Engineer: The binder covers a patch of helices and adjoining loops on a DinB family protein from a Leptospiraceae bacterium. It is a nanobody, and residues are numbered sequentially along each chain.

The target is: MINVILLGHGRLTEYGAKLIADLSEEQMIAEPAPNMNHPAWVFSHLNAYLPIFQQLMKGEAFDDPKDHPFGMQSSPQSDRSIYPSKSEILETYTEGNKAAAELLKSLGVEALQKPVQLERWKTTMPDSGSALGYLMLAHHGTHLGQISAWRRALGLPSV

The starting design is: QVQLQESGGGLVQAGGSLRLSCAGSGRGISIVYAAWFRQAPGKEREFVSSIWFKSGATVYRDSVKGRFTIARDNAANAVYLQMNSLKPEDTAVYYCAARVRPTYYYYWGQGTQVTVSS

In silico complex, binder last:
């Protein structure tokens, strides 16, 4: 159901923006505990999927996210220089997710009925609706939950 | 409407250099993020390098680090890939991709062929 995805994704996007809105540039890579995902990585990782949303909606081929520098095989790094500025991360996150939602609205339910072109996903997420539902809601929300916990570890207030 | 055009490809001997260019066209657009990808015959397209136009932050595929340099020109709405110490395994069609204001859609160029002979 397209409106279920649009509602959940929209609320997650608003929440995600609030999670980093009060952070300094230095806090974006802060490591309050070993092996904890920091906001620069988490949001760069989430932003790596934005082109994939558009390609899924159109039934197009896309680059496997396992091979992306901030993809599923990447890990948080202490080197600030590989990450964009906070303003670049936040602009890409808010505007890129807004663009994905607008494209889904304009294409309608057909955008959820495309075959997925990535072979290794065909058994678990064979159509764009299953892949988009997972990525825009479950994967997205899981990573935002990591940042909610990260804020708590730093002693920051909830949003 | 946004169009990306690659240029600078060609045939070069191993150990040589090439400089690829990608220019964005369209009124009122500005590139926020650009990347180079490549695809060899019979292989999956793979990431090569990327750059964020505001900060200049860059990422490189491990196999090209130290040999390739990505650069941007904000005023020209262009991104470049300087490829040094080229190897036959760098042979591929190279594509540029970019996210641009104000749409924030992700666009692809048509590709330019790079052939490295031994």
């Amino acid at each position: 159901m397209i409106n279920v995805i649009l509602l959940g994704h929209g609320r997650l996007t608003e929440y995600g923006a609030k999670l980093i809105a009060d952070l300094s540039e230095e806090q974006m890579i802060a490591e309050p505990a070993p092996n904890m995902n920091h906001p620069a990585w988490v949001f760069s990782h989430l932003n790596a999927y934005l082109p994939i949303f558009q390609q899924l909606m159109k039934g197009e081929a896309f680059d496997d996210p396992k091979d992306h520098p901030f993809g599923m095989q990447s890990s948080p790094q202490s080197d600030r220089s590989i990450y964009p500025s906070k303003s670049e991360i936040l602009e890409t996150y808010t505007e890129g997710n807004k663009a994905a939602a607008e494209l889904l609205k304009s294409l309608g339910v057909e955008a959820l009925q495309k075959p997925v072109q990535l072979e290794r996903w065909k058994t678990t997420m064979p159509d764009s609706g299953s892949a988009l539902g997972y990525l825009m809601l479950a994967h997205h929300g899981t990573h935002l939950g990591q940042i909610s916990a990260w804020r708590r570890a730093l002693g920051l207030p909830s949003v | 409407q946004v169009q990306l055009q690659e240029s600078g490809g060609g045939l070069v001997q191993a150990g040589g250099s090439l400089r690829l260019s990608c220019a964005g066209s369209g009124r009122g657009i500005s590139i926020v993020y650009a990347a180079w990808f490549r695809q060899a015959p019979g292989k999956e397209r793979e990431f090569v390098s990327s750059i964020w136009f505001k900060s200049g932050a860059t990422v490189y595929r491990d196999s090209v680090k130290g040999r390739f340099t990505i650069a941007r020109d904000n005023a020209a709405n262009a991104v470049y890939l300087q490829m040094n110490s080229l190897k036959p395994e760098d042979t591929a069609v190279y594509y540029c991709a970019a996210r641009v204001r104000p749409t924030y859609y992700y666009y692809w160029g048509q590709g330019t062929q790079v052939t490295v002979s031994s």

How do they meet?

Analyst: The structures and binding effects I describe are plausible, but all are computed rather than measured. The binder's CDR2 lies against the target's Pro84, Ser87 and Glu88, and its Val59 rests on Pro69. CDR3 reaches the target's helical residues Pro51, Gln54, Glu91 and Glu95. From the framework, Arg45 forms a salt bridge with the target's Asp63, and Phe47 also meets Pro69.

Engineer: What does S55D do in CDR2?

Analyst: The design is predicted to bind more weakly. The binder's Ser55 hydrogen-bonds to the target's Glu88, through both side chain and backbone. Aspartate would bring a negative charge up to that glutamate, so repulsion is a likely cause, though its placement is uncertain. We keep serine.

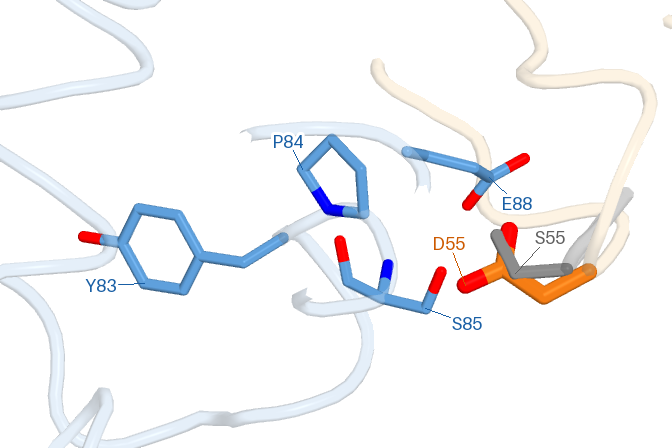
S55D is laid onto the earlier pose beside Tyr83, Pro84, Ser85 and Glu88, with the old side chain gray, the new one orange and target residues blue. Here and below, any dashes link polar atoms that lie close in one sampled model; only those that persist from model to model count as bonds in the text.

Engineer: And A57V, in the same loop?

Analyst: That design is predicted to bind much more weakly. The binder's Ala57 only grazes the target from Ser81 to Pro84, and with valine no reliable arrangement emerges. A branched side chain may not fit so close to that loop. Alanine stays.

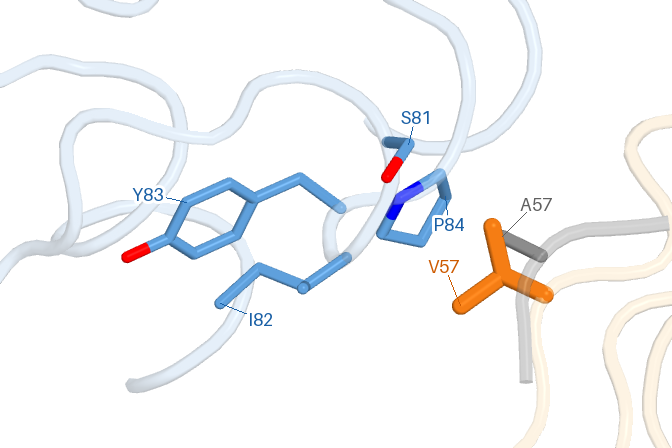
A57V is shown with the target's Ser81, Ile82, Tyr83 and Pro84.

Engineer: What about Y106E in CDR3?

Analyst: It is predicted to bind much more tightly, making it the best design so far. Tyrosine and glutamate both rest against the target's Pro51. The binder's Tyr105 gains contact with the target's Lys58, while its Tyr104 loses a hydrogen bond to Glu91. These shifts hardly explain so large a gain. A smaller, charged side chain may suit the spot, but it forms no evident salt bridge.

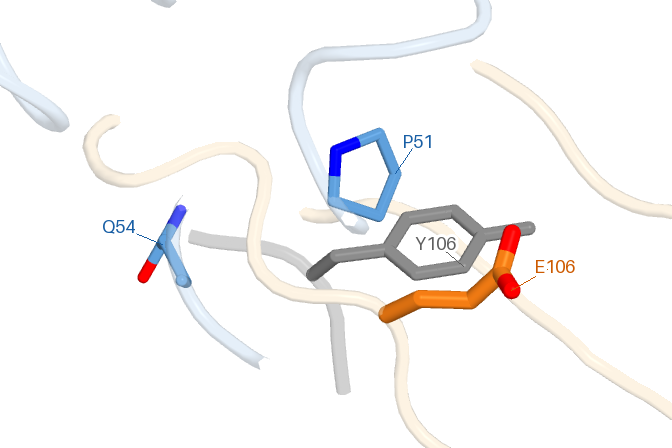
Y106E appears beside the target's Pro51 and Gln54.

Engineer: With Glu106 in place, how does T58I/Y105A fare?

Analyst: The pair is predicted to bind more tightly, and both replacements carry forward. Binder position 58 in CDR2 just brushes the target's Ser81 and Ile82 with either side chain. Tyr105 lies against the target's Gln54 and Lys58 and hydrogen-bonds to Glu60, whereas alanine only skims Gln54. Meanwhile, the binder's Lys54 trades a hydrogen bond to Ser87 for a salt bridge with Glu91, and its Ser55 settles against Pro84 and Ser85. CDR2 may be better seated, but neither replacement can be credited alone.

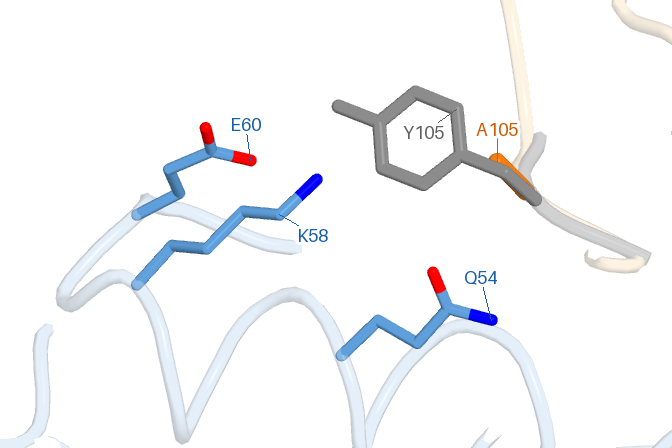
Y105A is shown with the target's Gln54, Lys58 and Glu60.

Engineer: What happens with Y33I in CDR1?

Analyst: This one is predicted to bind more weakly. The binder's Tyr33 lightly touches the target's His68 and Pro69, while isoleucine makes no lasting contact. The binder also loses Lys54's salt bridge and Ser55's contacts with Pro84 and Ser85. The ring may help position CDR2, and we retain it.

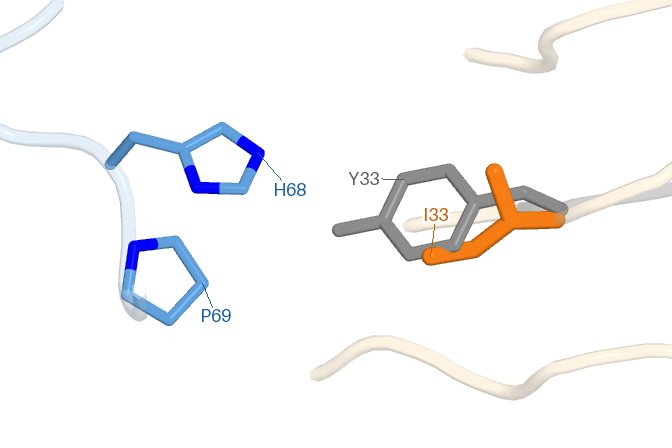
Y33I is drawn near the target's His68 and Pro69.

Engineer: Suppose we make I58L/E106Y.

Analyst: The result is predicted to bind far more weakly, so neither is kept. The binder's Leu58 grazes Ser81 and Ile82 as isoleucine does, and Tyr106 still meets Pro51. Its Lys54 swaps the Glu91 salt bridge for a hydrogen bond to Ser87, Ser55 leaves Ser85, and Arg99 loses a hydrogen bond to the target's His68. The loss fits the earlier preference for glutamate at 106, though leucine may contribute.

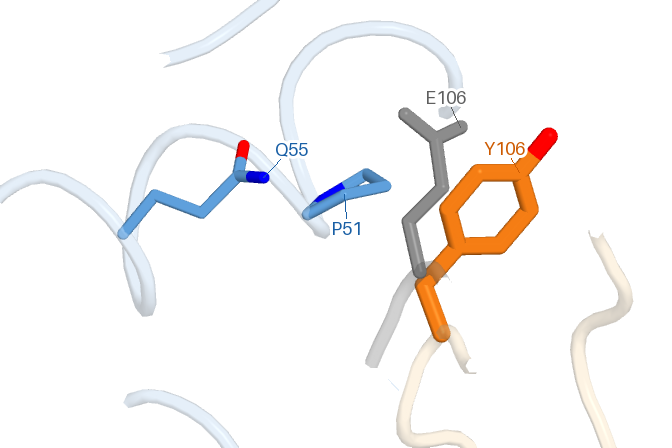
E106Y is shown beside the target's Pro51 and Gln55.

Engineer: How about A57Y?

Analyst: With tyrosine there, the binder is predicted to bind much more weakly. In the best design so far, its Ala57 nestles against the target's Tyr83. The tyrosine design has no dependable placement, but together with valine it suggests little spare room. We stay with alanine.

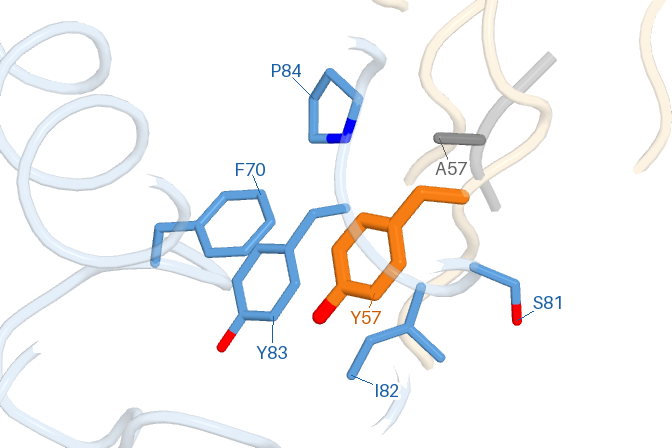
A57Y appears among the target's Phe70, Ser81, Ile82, Tyr83 and Pro84.

Engineer: What does V59A/R99S give, with one replacement in CDR2 and one in CDR3?

Analyst: It gives a design predicted to bind far more weakly. The binder's Val59 touches the target's Pro69 and Ile82. Its Arg99 lies against Pro51 and hydrogen-bonds to His68 and the backbone of Asn47. Shortening both probably removes useful contact, but the new arrangement is uncertain and their effects cannot be separated. Both are set aside.

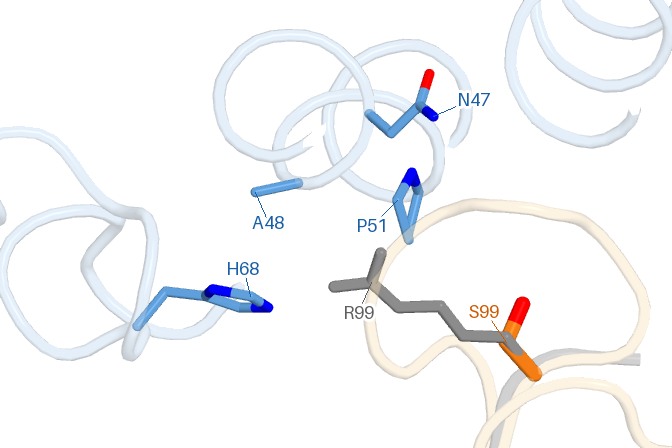
R99S is laid onto the earlier pose with the target's Asn47, Ala48, Pro51 and His68.

Engineer: And S55A?

Analyst: The alanine design is predicted to bind more weakly. The binder keeps its backbone hydrogen bond to the target's Glu88, but loses the side-chain bond and the contacts with Pro84 and Ser85. Its Trp52 also loses contact with Glu88 and Thr92. Serine stays, apparently because its hydroxyl offers the glutamate a donor that neither alanine nor aspartate supplies.

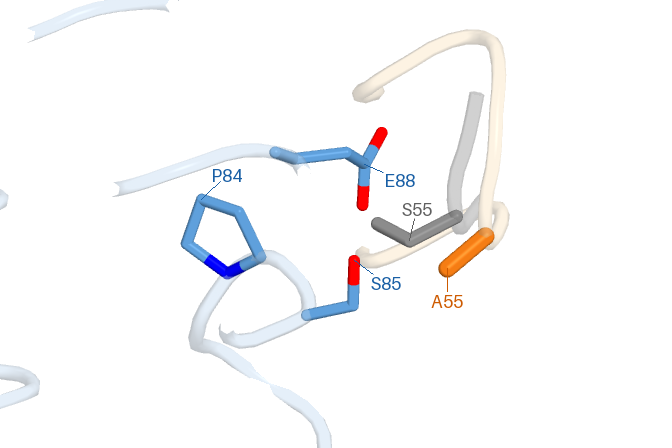
S55A is shown with the target's Pro84, Ser85 and Glu88.

Engineer: Does T103S in CDR3 change anything?

Analyst: It is predicted to bind about as tightly as the best design so far. Both binder residues hydrogen-bond to the target's Gln54 through the backbone, so threonine's extra methyl group seems to matter little. With nothing gained, threonine remains.

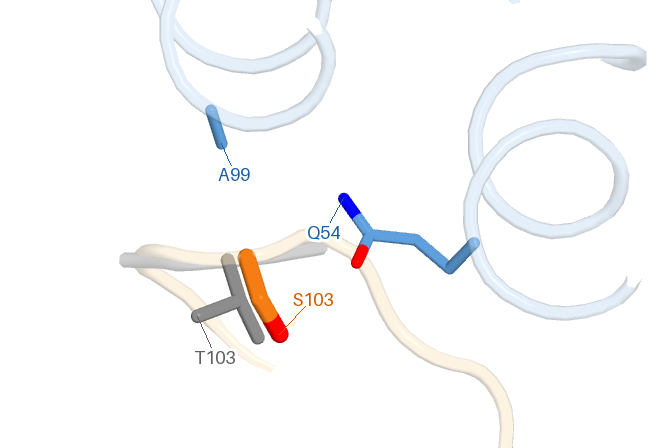
T103S is drawn with the target's Gln54 and Ala99.

Engineer: What about Y33I/I58Q?

Analyst: Together they yield a design predicted to bind much more weakly, and both are dropped. The binder's Ile33 again lacks lasting contact, while Gln58 brushes the target's Ser81 and Ile82 as before. Its Ser55 loses Pro84 and Ser85, and Ala57 loses Tyr83. The setback exceeds that of Y33I alone, suggesting that isoleucine at 58 supports CDR2 better than polar glutamine, at least in this combination.

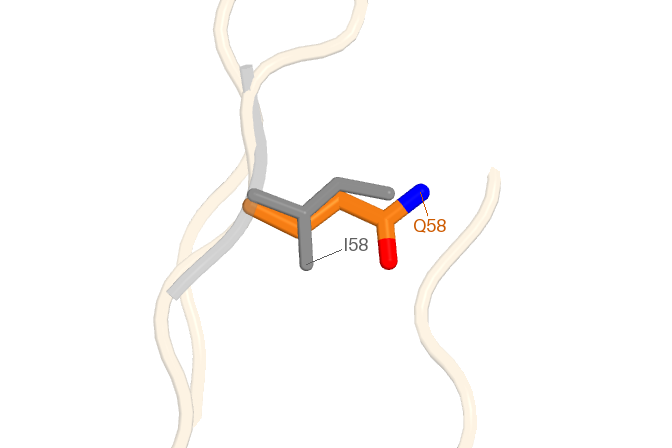
I58Q is shown with no target residue close enough to be drawn.

Engineer: How does K54R compare?

Analyst: Predicted binding is essentially unchanged. Like lysine, arginine in this CDR2 position lies against the target's Glu88, makes a backbone hydrogen bond to it and forms a salt bridge with Glu91. Either long, positive side chain seems to serve this acidic helix. Lysine stays.

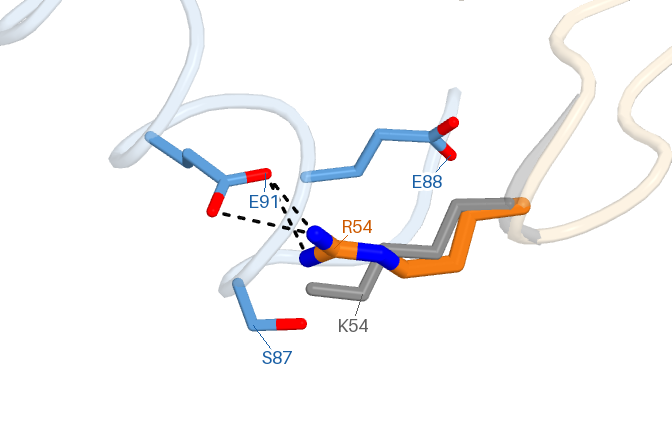
K54R appears with the target's Ser87, Glu88 and Glu91.

Engineer: What is the effect of A105K?

Analyst: The design is predicted to bind much more weakly, so we keep alanine. The binder's Ala105 only skims the target's Gln54, and the lysine design finds no convincing placement. Repulsion from the target's nearby Lys58 is possible. Size alone is a poorer explanation, since the earlier designs accommodate tyrosine here.

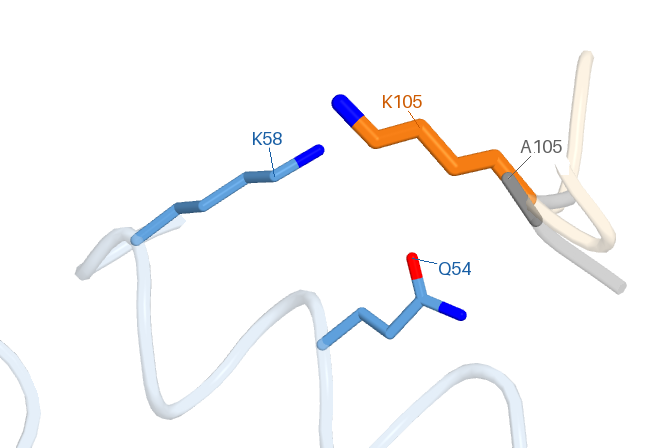
A105K is laid onto the earlier pose beside the target's Gln54 and Lys58.

Engineer: And A57K/P102H?

Analyst: That combination is predicted to bind far more weakly and is not kept. The binder's Lys57 touches Ser81 and Pro84 as well as Tyr83, while its CDR3 position 102 grazes the target's Glu95 and Ala99 with either residue. But the binder's Ser55 loses Pro84 and Ser85, and Arg99 loses its bond to Asn47. Lysine may crowd CDR2 out of place, consistent with the other larger residues at 57, although histidine could share the blame.

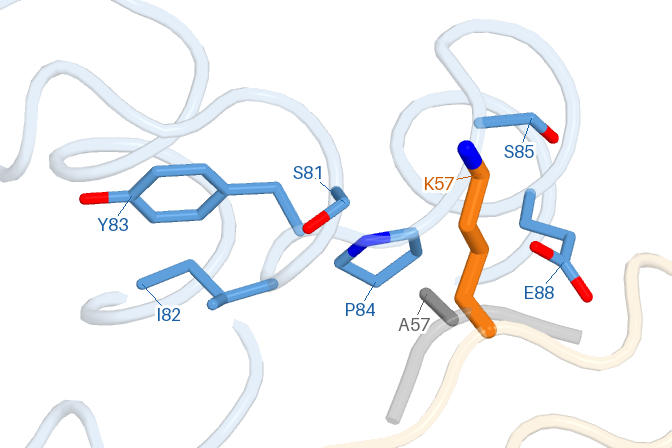
A57K is shown along the target's Ser81, Ile82, Tyr83, Pro84, Ser85 and Glu88.

Engineer: What does R99M do?

Analyst: It is predicted to bind more tightly and becomes the best design so far. Methionine gives up arginine's hydrogen bonds to the target's Asn47 and His68 but stays against Pro51, and the binder's Ala105 now rests more fully on Gln54. A long nonpolar side chain may preserve the packing without the cost of pulling a charged group out of water.

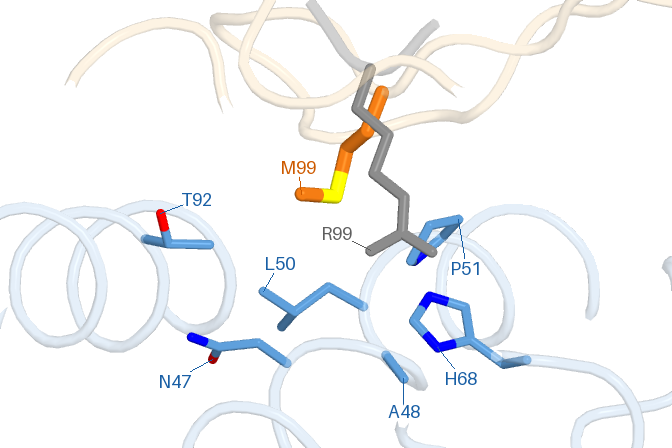
R99M is drawn among the target's Asn47, Ala48, Leu50, Pro51, His68 and Thr92.

Engineer: With Met99 carried forward, what about R101S/E106D in CDR3?

Analyst: Binding is predicted to stay about the same, so we adopt neither. The binder's Arg101 forms a salt bridge with the target's Glu91, whereas serine has no steady partner. Asp106 meets Pro51 as glutamate does, and the binder's Tyr33 gains firmer contact with His68. The salt bridge appears dispensable here, though the two replacements could be offsetting each other.

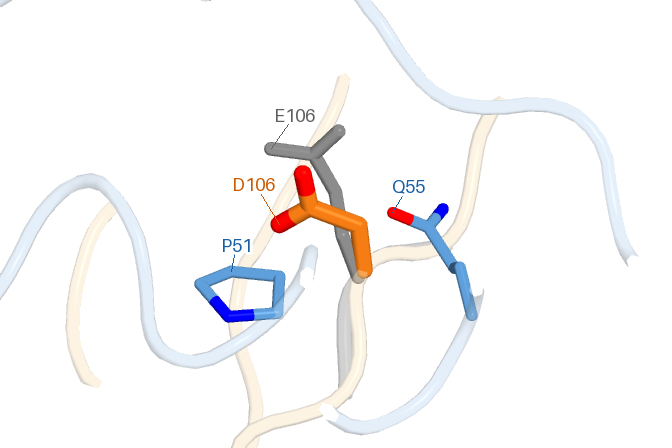
E106D appears beside the target's Pro51 and Gln55.

Engineer: And R101V/P102N?

Analyst: This pair is predicted to bind more weakly and is left out. The binder's Val101 loses the bridge to Glu91, Asn102 loses proline's light touch on the target's Ala99, and Ala105 eases away from Gln54. Since the serine design tolerates losing that bridge, valine's branching or the loss of proline's rigidity may matter more, but the cause is unresolved.

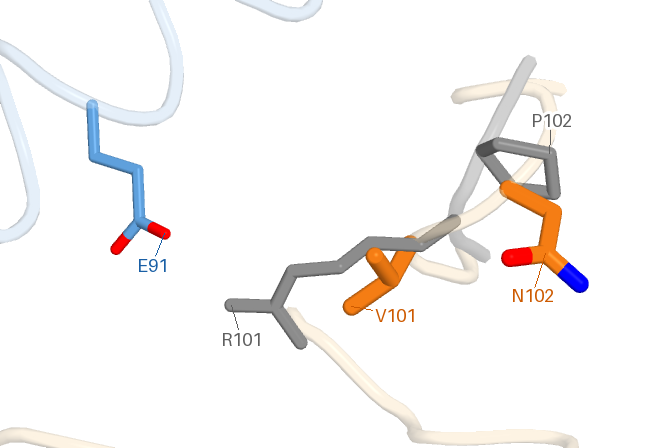
R101V/P102N is shown with the target's Glu91.

Engineer: Which design is best overall?

Analyst: The one carrying T58I/R99M/Y105A/Y106E. It is predicted to bind much more tightly than the starting design, and its modelled interface is a confident one.

Its sequence is: QVQLQESGGGLVQAGGSLRLSCAGSGRGISIVYAAWFRQAPGKEREFVSSIWFKSGAIVYRDSVKGRFTIARDNAANAVYLQMNSLKPEDTAVYYCAAMVRPTYAEYWGQGTQVTVSS

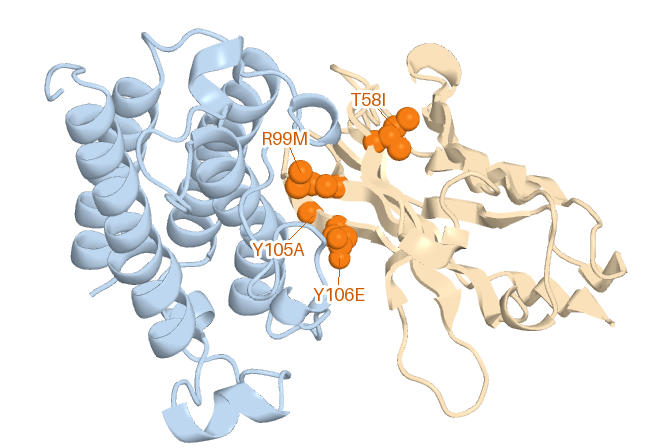
The whole final complex is shown with the target pale blue, the binder pale orange and the side chains that differ from the start as orange spheres.

Engineer: So what does this target want from a binder?

Analyst: In CDR2, the predictions favor a small hydrogen-bond donor at 55 facing the target's Glu88, and alanine at 57 against Tyr83. Lysine or arginine at 54 serves Glu91. They also favor tyrosine at 33 in CDR1, and isoleucine at 58, though the latter never changes alone.

In CDR3, they favor methionine at 99 and an acidic residue at 106, both against the target's Pro51. Alanine at 105 suffices beside Gln54, as does threonine or serine at 103. The binder's Trp52 and Tyr104 cover the helix from Glu88 to Gly96, its Phe47 and Val59 cover Pro69, and its Arg45 and Trp108 meet Asp63, though none of these is tested individually.

The predictions argue against anything larger than alanine at binder position 57, aspartate or alanine at 55, isoleucine at 33, lysine at 105, tyrosine at 106, and shortening 59 and 99 together.